# Editing a minibinder against a RusA family endodeoxyribonuclease

The surface this binder covered was mostly one helical stretch of the target, with arginines and a glutamate at one end, small residues and a phenylalanine in the middle, and histidines and more basic residues at the other end. The target was a RusA family crossover junction endodeoxyribonuclease from Actinomycetes, and the 93-residue minibinder met it with its second and third helices. Every structure and binding outcome here was computed, and none was measured.

Target sequence: MASVSALPKSITVWVPGRPETQGSTRCFTPQGSRKPVIVHDNRRLEAWRTAVTFVVKHAAHKVRWDTPLDEPVEVVAEFYLQPPKRPRFELPAVKPDLDKLQRAIGDALGNGILKDDSRIVHWDVWKRYGTEPGVKLTLTRLTQKGANE

Starting design: DRKKIKKKIEKLMEELDKFEKKVDKLIKENDEEEVKEAKKEAKKFFDKQRKKFAKLIEESDDYNRKYVKKKFDIFQDKLEDIEDKIDDFLEKQ

Backbone model:
Amino acid sequence: MASVSALPKSITVWVPGRPETQGSTRCFTPQGSRKPVIVHDNRRLEAWRTAVTFVVKHAAHKVRWDTPLDEPVEVVAEFYLQPPKRPRFELPAVKPDLDKLQRAIGDALGNGILKDDSRIVHWDVWKRYGTEPGVKLTLTRLTQKGANE
Amino acid sequence: DRKKIKKKIEKLMEELDKFEKKVDKLIKENDEEEVKEAKKEAKKFFDKQRKKFAKLIEESDDYNRKYVKKKFDIFQDKLEDIEDKIDDFLEKQ
Repeated sequence: MASVSALPKSITVWVPGRPETQGSTRCFTPQGSRKPVIVHDNRRLEAWRTAVTFVVKHAAHKVRWDTPLDEPVEVVAEFYLQPPKRPRFELPAVKPDLDKLQRAIGDALGNGILKDDSRIVHWDVWKRYGTEPGVKLTLTRLTQKGANE
Repeated sequence: DRKKIKKKIEKLMEELDKFEKKVDKLIKENDEEEVKEAKKEAKKFFDKQRKKFAKLIEESDDYNRKYVKKKFDIFQDKLEDIEDKIDDFLEKQ
């Protein structure tokens, strides 16, 4: 395999942290409490998406990709959630919803990695239990190197 | 408060500048073993500072969040330049 004569077509990264979903955020004060409980899914989601974007951008730089990419790509995403003490199944058939986790990744990649997340023509996604929460992402360029130079 | 956020970011940028000066000195001294250690430090440094920027984003309103993200992008570009210097030096050894 002639690795020097071709740019890598794929990068694989691990983004540690609790995967976030896009959801509604409401601020309320529980009855009997002096302090409001603020659930800002948008703030945690924004921090999560930013982490994804910059980890992927860093990896793309290391392999000398010229971002943002304007070509078809494939994304493989393996989300790892912490299991409860006694999981009902080996696989997390529970919240958070996989499609909402996937959407957050697509949005993160559309923010400087890809020209637009419409360049993603294939997704392969899994939700699994793991000892460390995070996502393993593989981003693959599907255009033949040098064809349109 | 934009002033408070700017001060935190200035501190993060100062840490990056100190790291750059350390790397530049080690390269000038041709200290290959210490430059190899600096390469390991750069990876840890990136992860540590990324977490600090993420926390700052969580603490920011919509207006200030855009500013923080812009500064983080600048921070990352500078760190990548430092990493390139390290890699270029080590490849010549």

## Trial 1: Lys69 and Gln76

The binder's lysine 69 went to phenylalanine and glutamine 76 to leucine. Lys69 had formed a salt bridge with target Glu46, while Gln76 had lain against target Phe54 and hydrogen bonded to its backbone.

Predicted binding placed the pair below the starting design, which was kept. The variant could not be placed reliably on the target. Neither new side chain could supply the old polar interaction, so either edit may have been responsible.

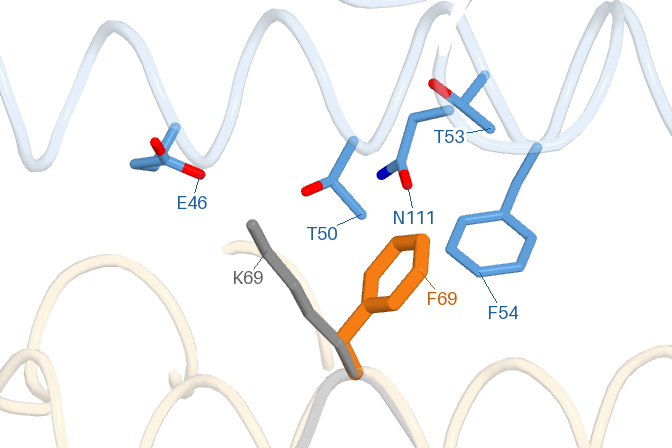
Lysine 69 to phenylalanine, overlaid on the earlier pose near target Glu46, Thr50 and Phe54, with the old side chain gray, the new one orange and target residues blue. Throughout, dashed lines are the polar contacts of just the one model drawn; the text goes by what most predictions agree on, which may be fewer bonds.

## Trial 2: Phe46 and Glu58

Binder phenylalanine 46, which rested on target His58, went to leucine. Binder glutamate 58, which rested on target Arg44, went to glutamine.

As a result, much predicted affinity was lost, and both edits were dropped. No dependable binding arrangement emerged. Losing an aromatic face, or a negative charge beside an arginine, could each have contributed.

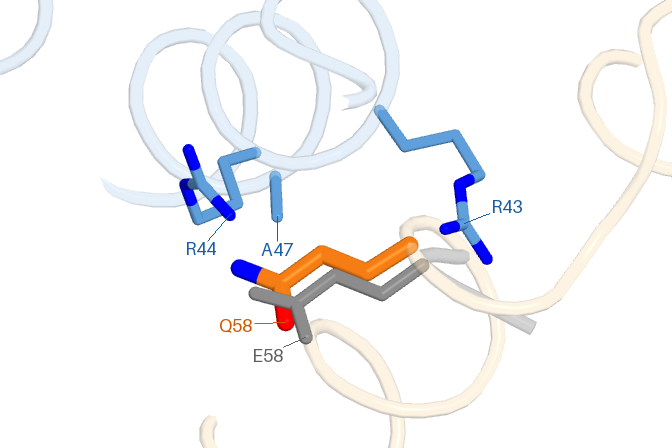
Glutamate 58 to glutamine, overlaid on the earlier pose beside target Arg43, Arg44 and Ala47.

## Trial 3: Asp84

Binder aspartate 84, a hydrogen bond partner of target His61, went to phenylalanine.

Following this edit, the binder was predicted to bind about as strongly as before, and Asp84 stayed. The new ring lay against target Arg64. Elsewhere, binder Phe72 lost contact with target Thr50, and binder Asp77 lost its salt bridge to target Lys57. The new packing may have roughly offset the losses.

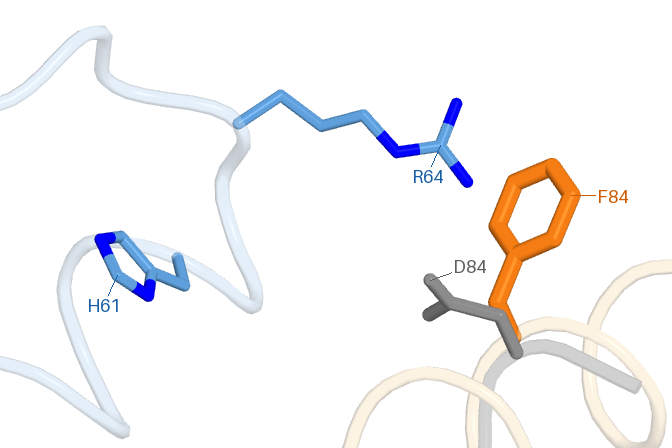
Aspartate 84 to phenylalanine, with target His61 and Arg64.

## Trial 4: Phe72

Binder phenylalanine 72, which sat against target Thr50 and Phe54, went to methionine.

The edit was worth a look because it hardly moved predicted binding; Phe72 was retained. Methionine reached the same partners, although binder Asp73 lost its salt bridge to target Lys57. A long hydrophobic side chain apparently served as well as a ring.

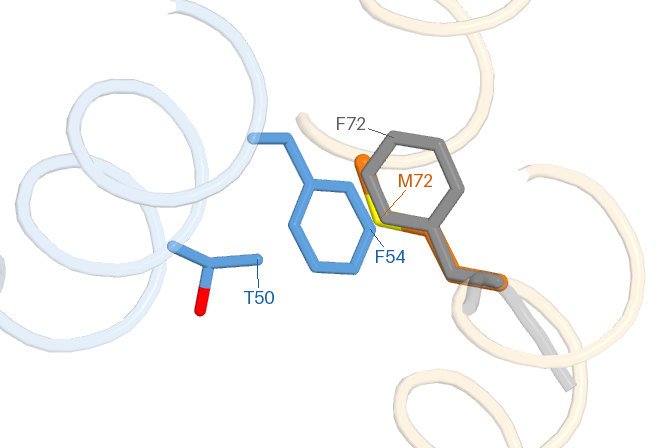
Phenylalanine 72 to methionine, with target Thr50 and Phe54.

## Trial 5: Glu83

Binder glutamate 83 went to arginine. It had leaned on target His58 and hydrogen bonded to it.

The substitution sharply reduced predicted affinity and was discarded. The model gave no trustworthy placement for the binder. A long, positive side chain probably suited this spot poorly, with target Lys62 nearby.

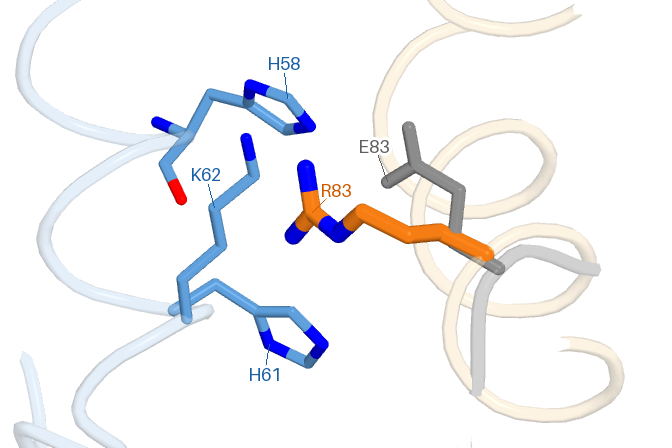
Glutamate 83 to arginine, overlaid on the earlier pose beside target His58, His61 and Lys62.

## Trial 6: Lys43 and Phe72

Binder lysine 43, which lay close to the like charge of target Lys62, went to tyrosine. Phenylalanine 72, the binder's contact with target Thr50 and Phe54, went to lysine.

When both edits were applied, predicted binding weakened greatly, and neither was kept. The binder's position became uncertain. Burying a charge against the target's phenylalanine was a plausible cause, but the tyrosine could not be ruled out.

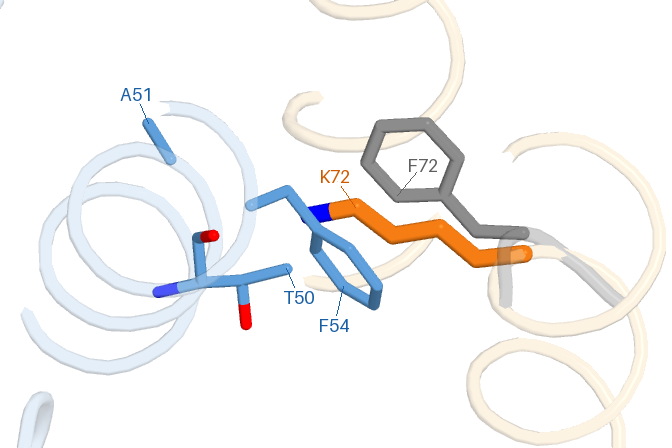
Phenylalanine 72 to lysine, overlaid on the earlier pose beside target Thr50, Ala51 and Phe54.

## Trial 7: Lys43

Binder lysine 43, still facing target Lys62, went to glutamate.

Predicted binding placed this variant far above the starting design, making it the best design so far. Glu43 packed against target Lys62 and formed a salt bridge with it. The likely explanation was that one edit both removed a repulsion and created an attraction.

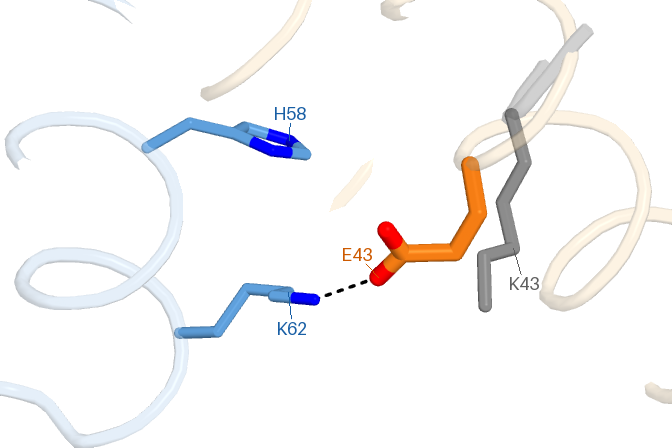
Lysine 43 to glutamate, with target His58 and Lys62.

## Trial 8: Asp61

Aspartate 61, in a binder loop that only grazed target Arg43, went to serine.

Predicted affinity was essentially neither gained nor lost as a result, so the edit was set aside. Serine made no consistent contact with the target, suggesting that the aspartate had contributed little.

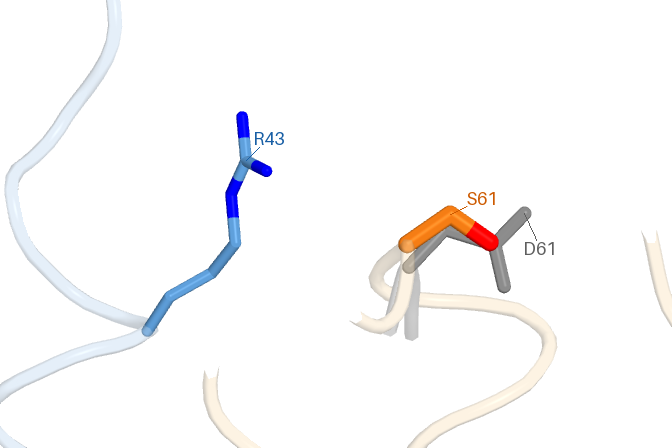
Aspartate 61 to serine, with target Arg43.

## Trial 9: Arg65 and Lys69

Binder arginine 65 went to glutamate and lysine 69 to isoleucine. Arg65 had rested on target Glu46, near the like charge of target Arg43, and Lys69 had been salt bridged to that same glutamate.

Following these edits, the binder was predicted to bind more weakly than the best design so far, and both were rejected. Glu65 now put a negative charge against target Glu46, while Ile69 only brushed target Glu46, Thr50 and Phe54. Binder Glu58 also shifted from target Arg44 to Ala47. Together, the edits probably made the surroundings of target Glu46 less favorable.

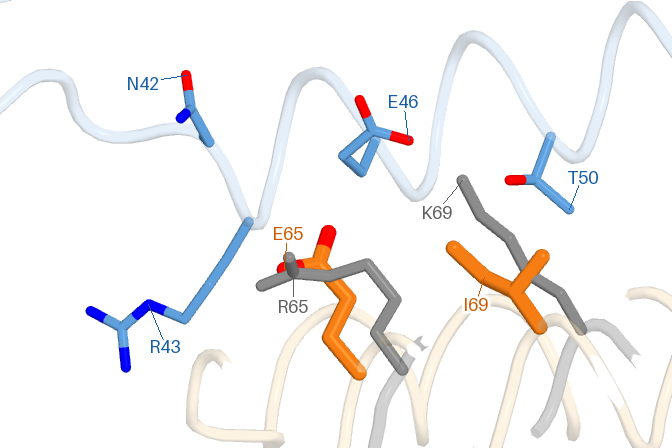
Arginine 65 to glutamate and lysine 69 to isoleucine, with target Arg43, Glu46 and Thr50.

## Trial 10: Glu58 and Asp87

Binder glutamate 58, which lay against target Arg44, went to arginine. Binder aspartate 87, in marginal contact with target Arg64, went to glutamate.

The pair was worth a look because it severely impaired predicted binding; it went no further. Arg58 settled on target Ala47 instead of Arg44, Glu87 remained marginal, and binder Asp73 lost contact with target Phe54. Charge reversal beside the target's arginines seemed the likelier cause, though it was not tested alone.

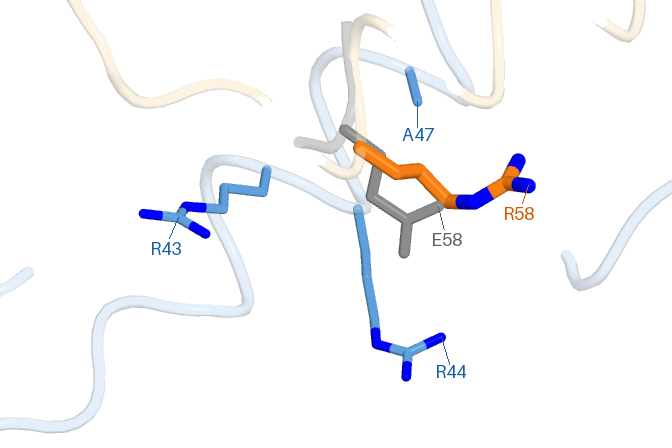
Glutamate 58 to arginine, with target Arg43, Arg44 and Ala47.

## Trial 11: Ile57

Binder isoleucine 57, nestled against target Glu46, Ala47 and Thr50, went to serine.

The substitution greatly reduced predicted affinity, so Ile57 stayed. No convincing complex was obtained. Serine was presumably too small and polar to cover this shallow patch.

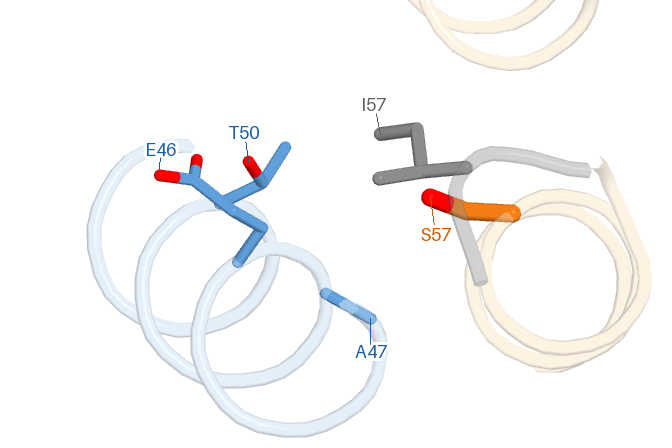
Isoleucine 57 to serine, with target Glu46, Ala47 and Thr50.

## Trial 12: Glu83

Binder glutamate 83, which touched and hydrogen bonded to target His58, went to valine.

When this edit was applied, predicted binding strengthened, giving a new best design so far. Val83 itself only skimmed target His58, His61 and Lys62, but binder Glu43 now packed against His58 and hydrogen bonded to it. Binder Arg50 gained contact with target Phe54, while binder Phe46 and Asp73 lost theirs, and Phe46 also left target Val55. The small, neutral valine may have helped by making way for Glu43.

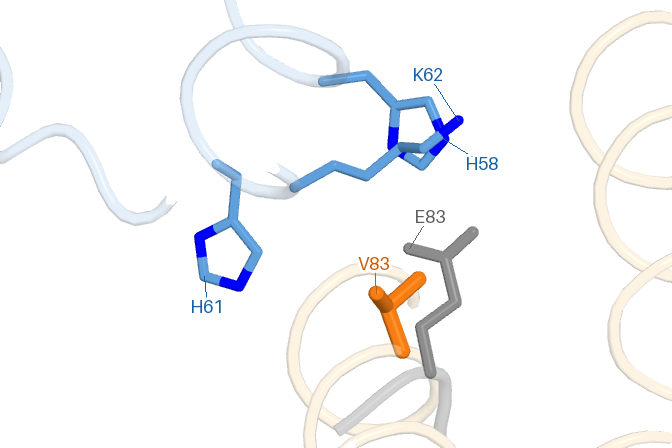
Glutamate 83 to valine, with target His58, His61 and Lys62.

## Trial 13: Ala54 and Asp61

Binder alanine 54 went to threonine and aspartate 61 to serine. They had made only glancing contact with target Ala47 and Arg43, respectively.

Predicted binding placed the pair above the best design so far, and both edits were carried forward. Thr54 packed against target Thr50 and Ala51, whereas Ser61 again had no lasting partner. Since serine alone had been neutral in an earlier design, the gain probably came from threonine filling space that alanine left open.

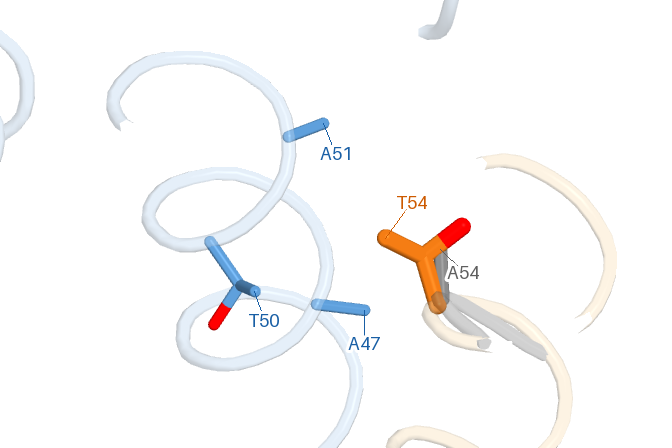
Alanine 54 to threonine, with target Ala47, Thr50 and Ala51.

## Trial 14: Phe72

Binder phenylalanine 72, still against target Thr50 and Phe54, went to threonine.

As a result, predicted affinity was lost, and the edit was dropped. Thr72 touched target Phe54 but no longer Thr50. Binder Phe46 and Phe75 gained contact with target Phe54 as binder Leu79 lost it. Unlike methionine, threonine was probably too short to span the patch.

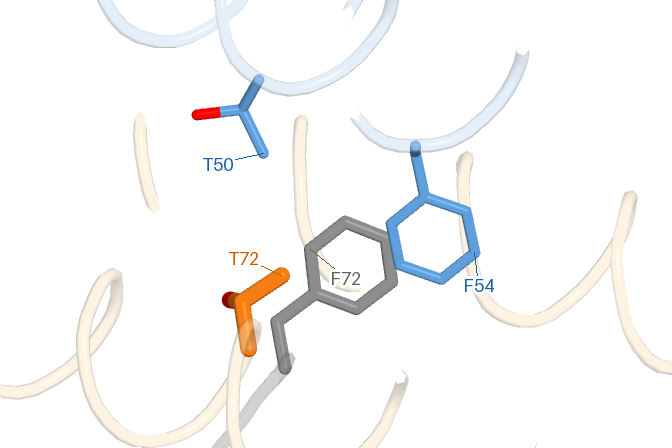
Phenylalanine 72 to threonine, with target Thr50 and Phe54.

## Trial 15: Ile57

Binder isoleucine 57, which covered target Glu46, Ala47 and Thr50, went to valine.

Following this edit, the binder was expected to bind about as strongly as before, and isoleucine was retained. Valine kept target Glu46 and Ala47 but lost Thr50. Unlike serine, it preserved a branched hydrophobic surface, which apparently sufficed.

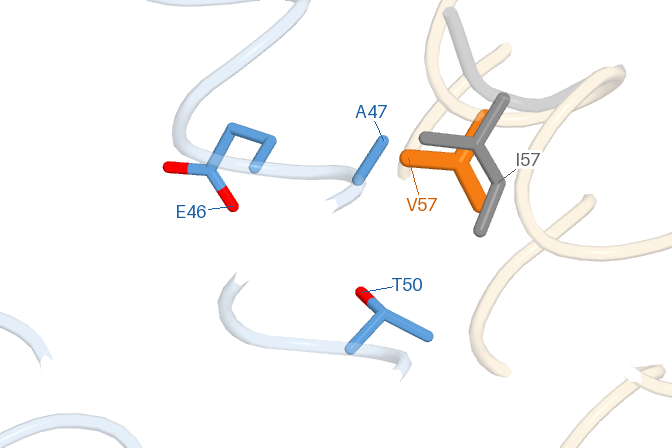
Isoleucine 57 to valine, with target Glu46, Ala47 and Thr50.

## Trial 16: Val83

Binder valine 83, in light contact with target His58, His61 and Lys62, went back to glutamate.

The reversal was worth a look because it impaired predicted binding; valine stayed. Glu83 regained its packing and hydrogen bond with target His58, and binder Glu43 lost both. Binder Asp77 gained a salt bridge to target Lys57, while binder Gln76 lost contact with that lysine. This supported the idea that the glutamates competed for the histidine.

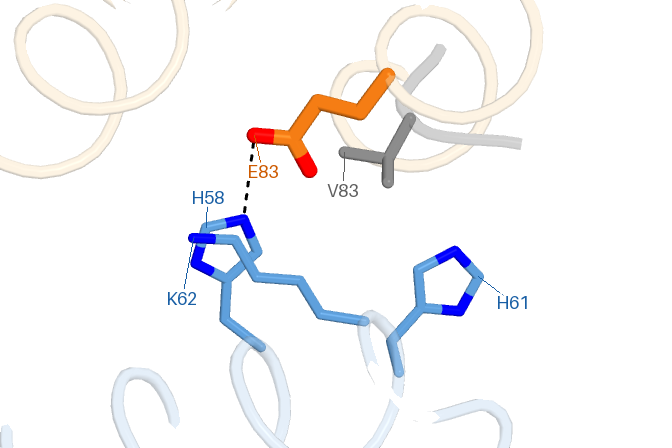
Valine 83 to glutamate, with target His58, His61 and Lys62.

## The final design

The best design overall came from trial 13. It carried lysine 43 to glutamate, alanine 54 to threonine, aspartate 61 to serine and glutamate 83 to valine. Its interface was modelled with confidence, and its predicted binding was far better than the starting design's.

Final sequence: DRKKIKKKIEKLMEELDKFEKKVDKLIKENDEEEVKEAKKEAEKFFDKQRKKFTKLIEESSDYNRKYVKKKFDIFQDKLEDIVDKIDDFLEKQ

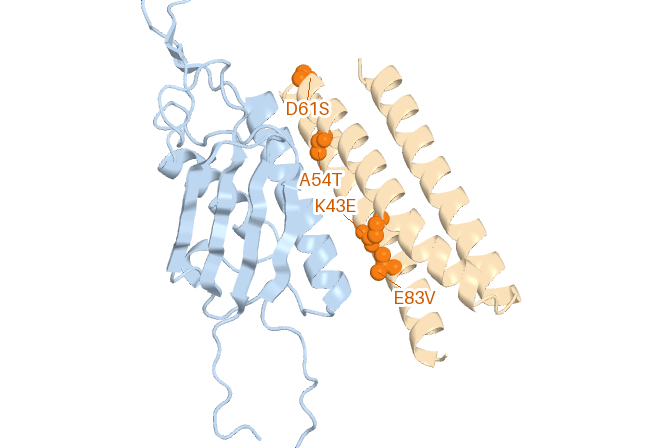
The final complex, with the target pale blue, the binder pale orange and side chains that differ from the start as orange spheres.

## What this target wants from a binder

The predictions favored close packing across the middle of the target's helix. That meant a branched hydrophobic residue at binder position 57, threonine rather than alanine at 54, and phenylalanine or methionine at 72 to span target Thr50 and Phe54. Binder Arg50, Gln76 and Leu79 also contacted target Phe54 in the final model.

Around that center, the predictions favored complementary charges, most clearly binder Glu43 opposite target Lys62. Binder Glu58 paired with target Arg44 and binder Lys69 with target Glu46, although these were only changed alongside other edits. Binder Phe46 and Glu80 joined Glu43 at target His58, where a small, neutral residue did best at binder position 83. Binder Asp88 and Glu91 formed salt bridges with target Arg64, but were never varied.

The things to avoid, by these predictions, were like charges facing each other, small polar residues at binder positions 57 and 72, and arginine or a competing glutamate at 83.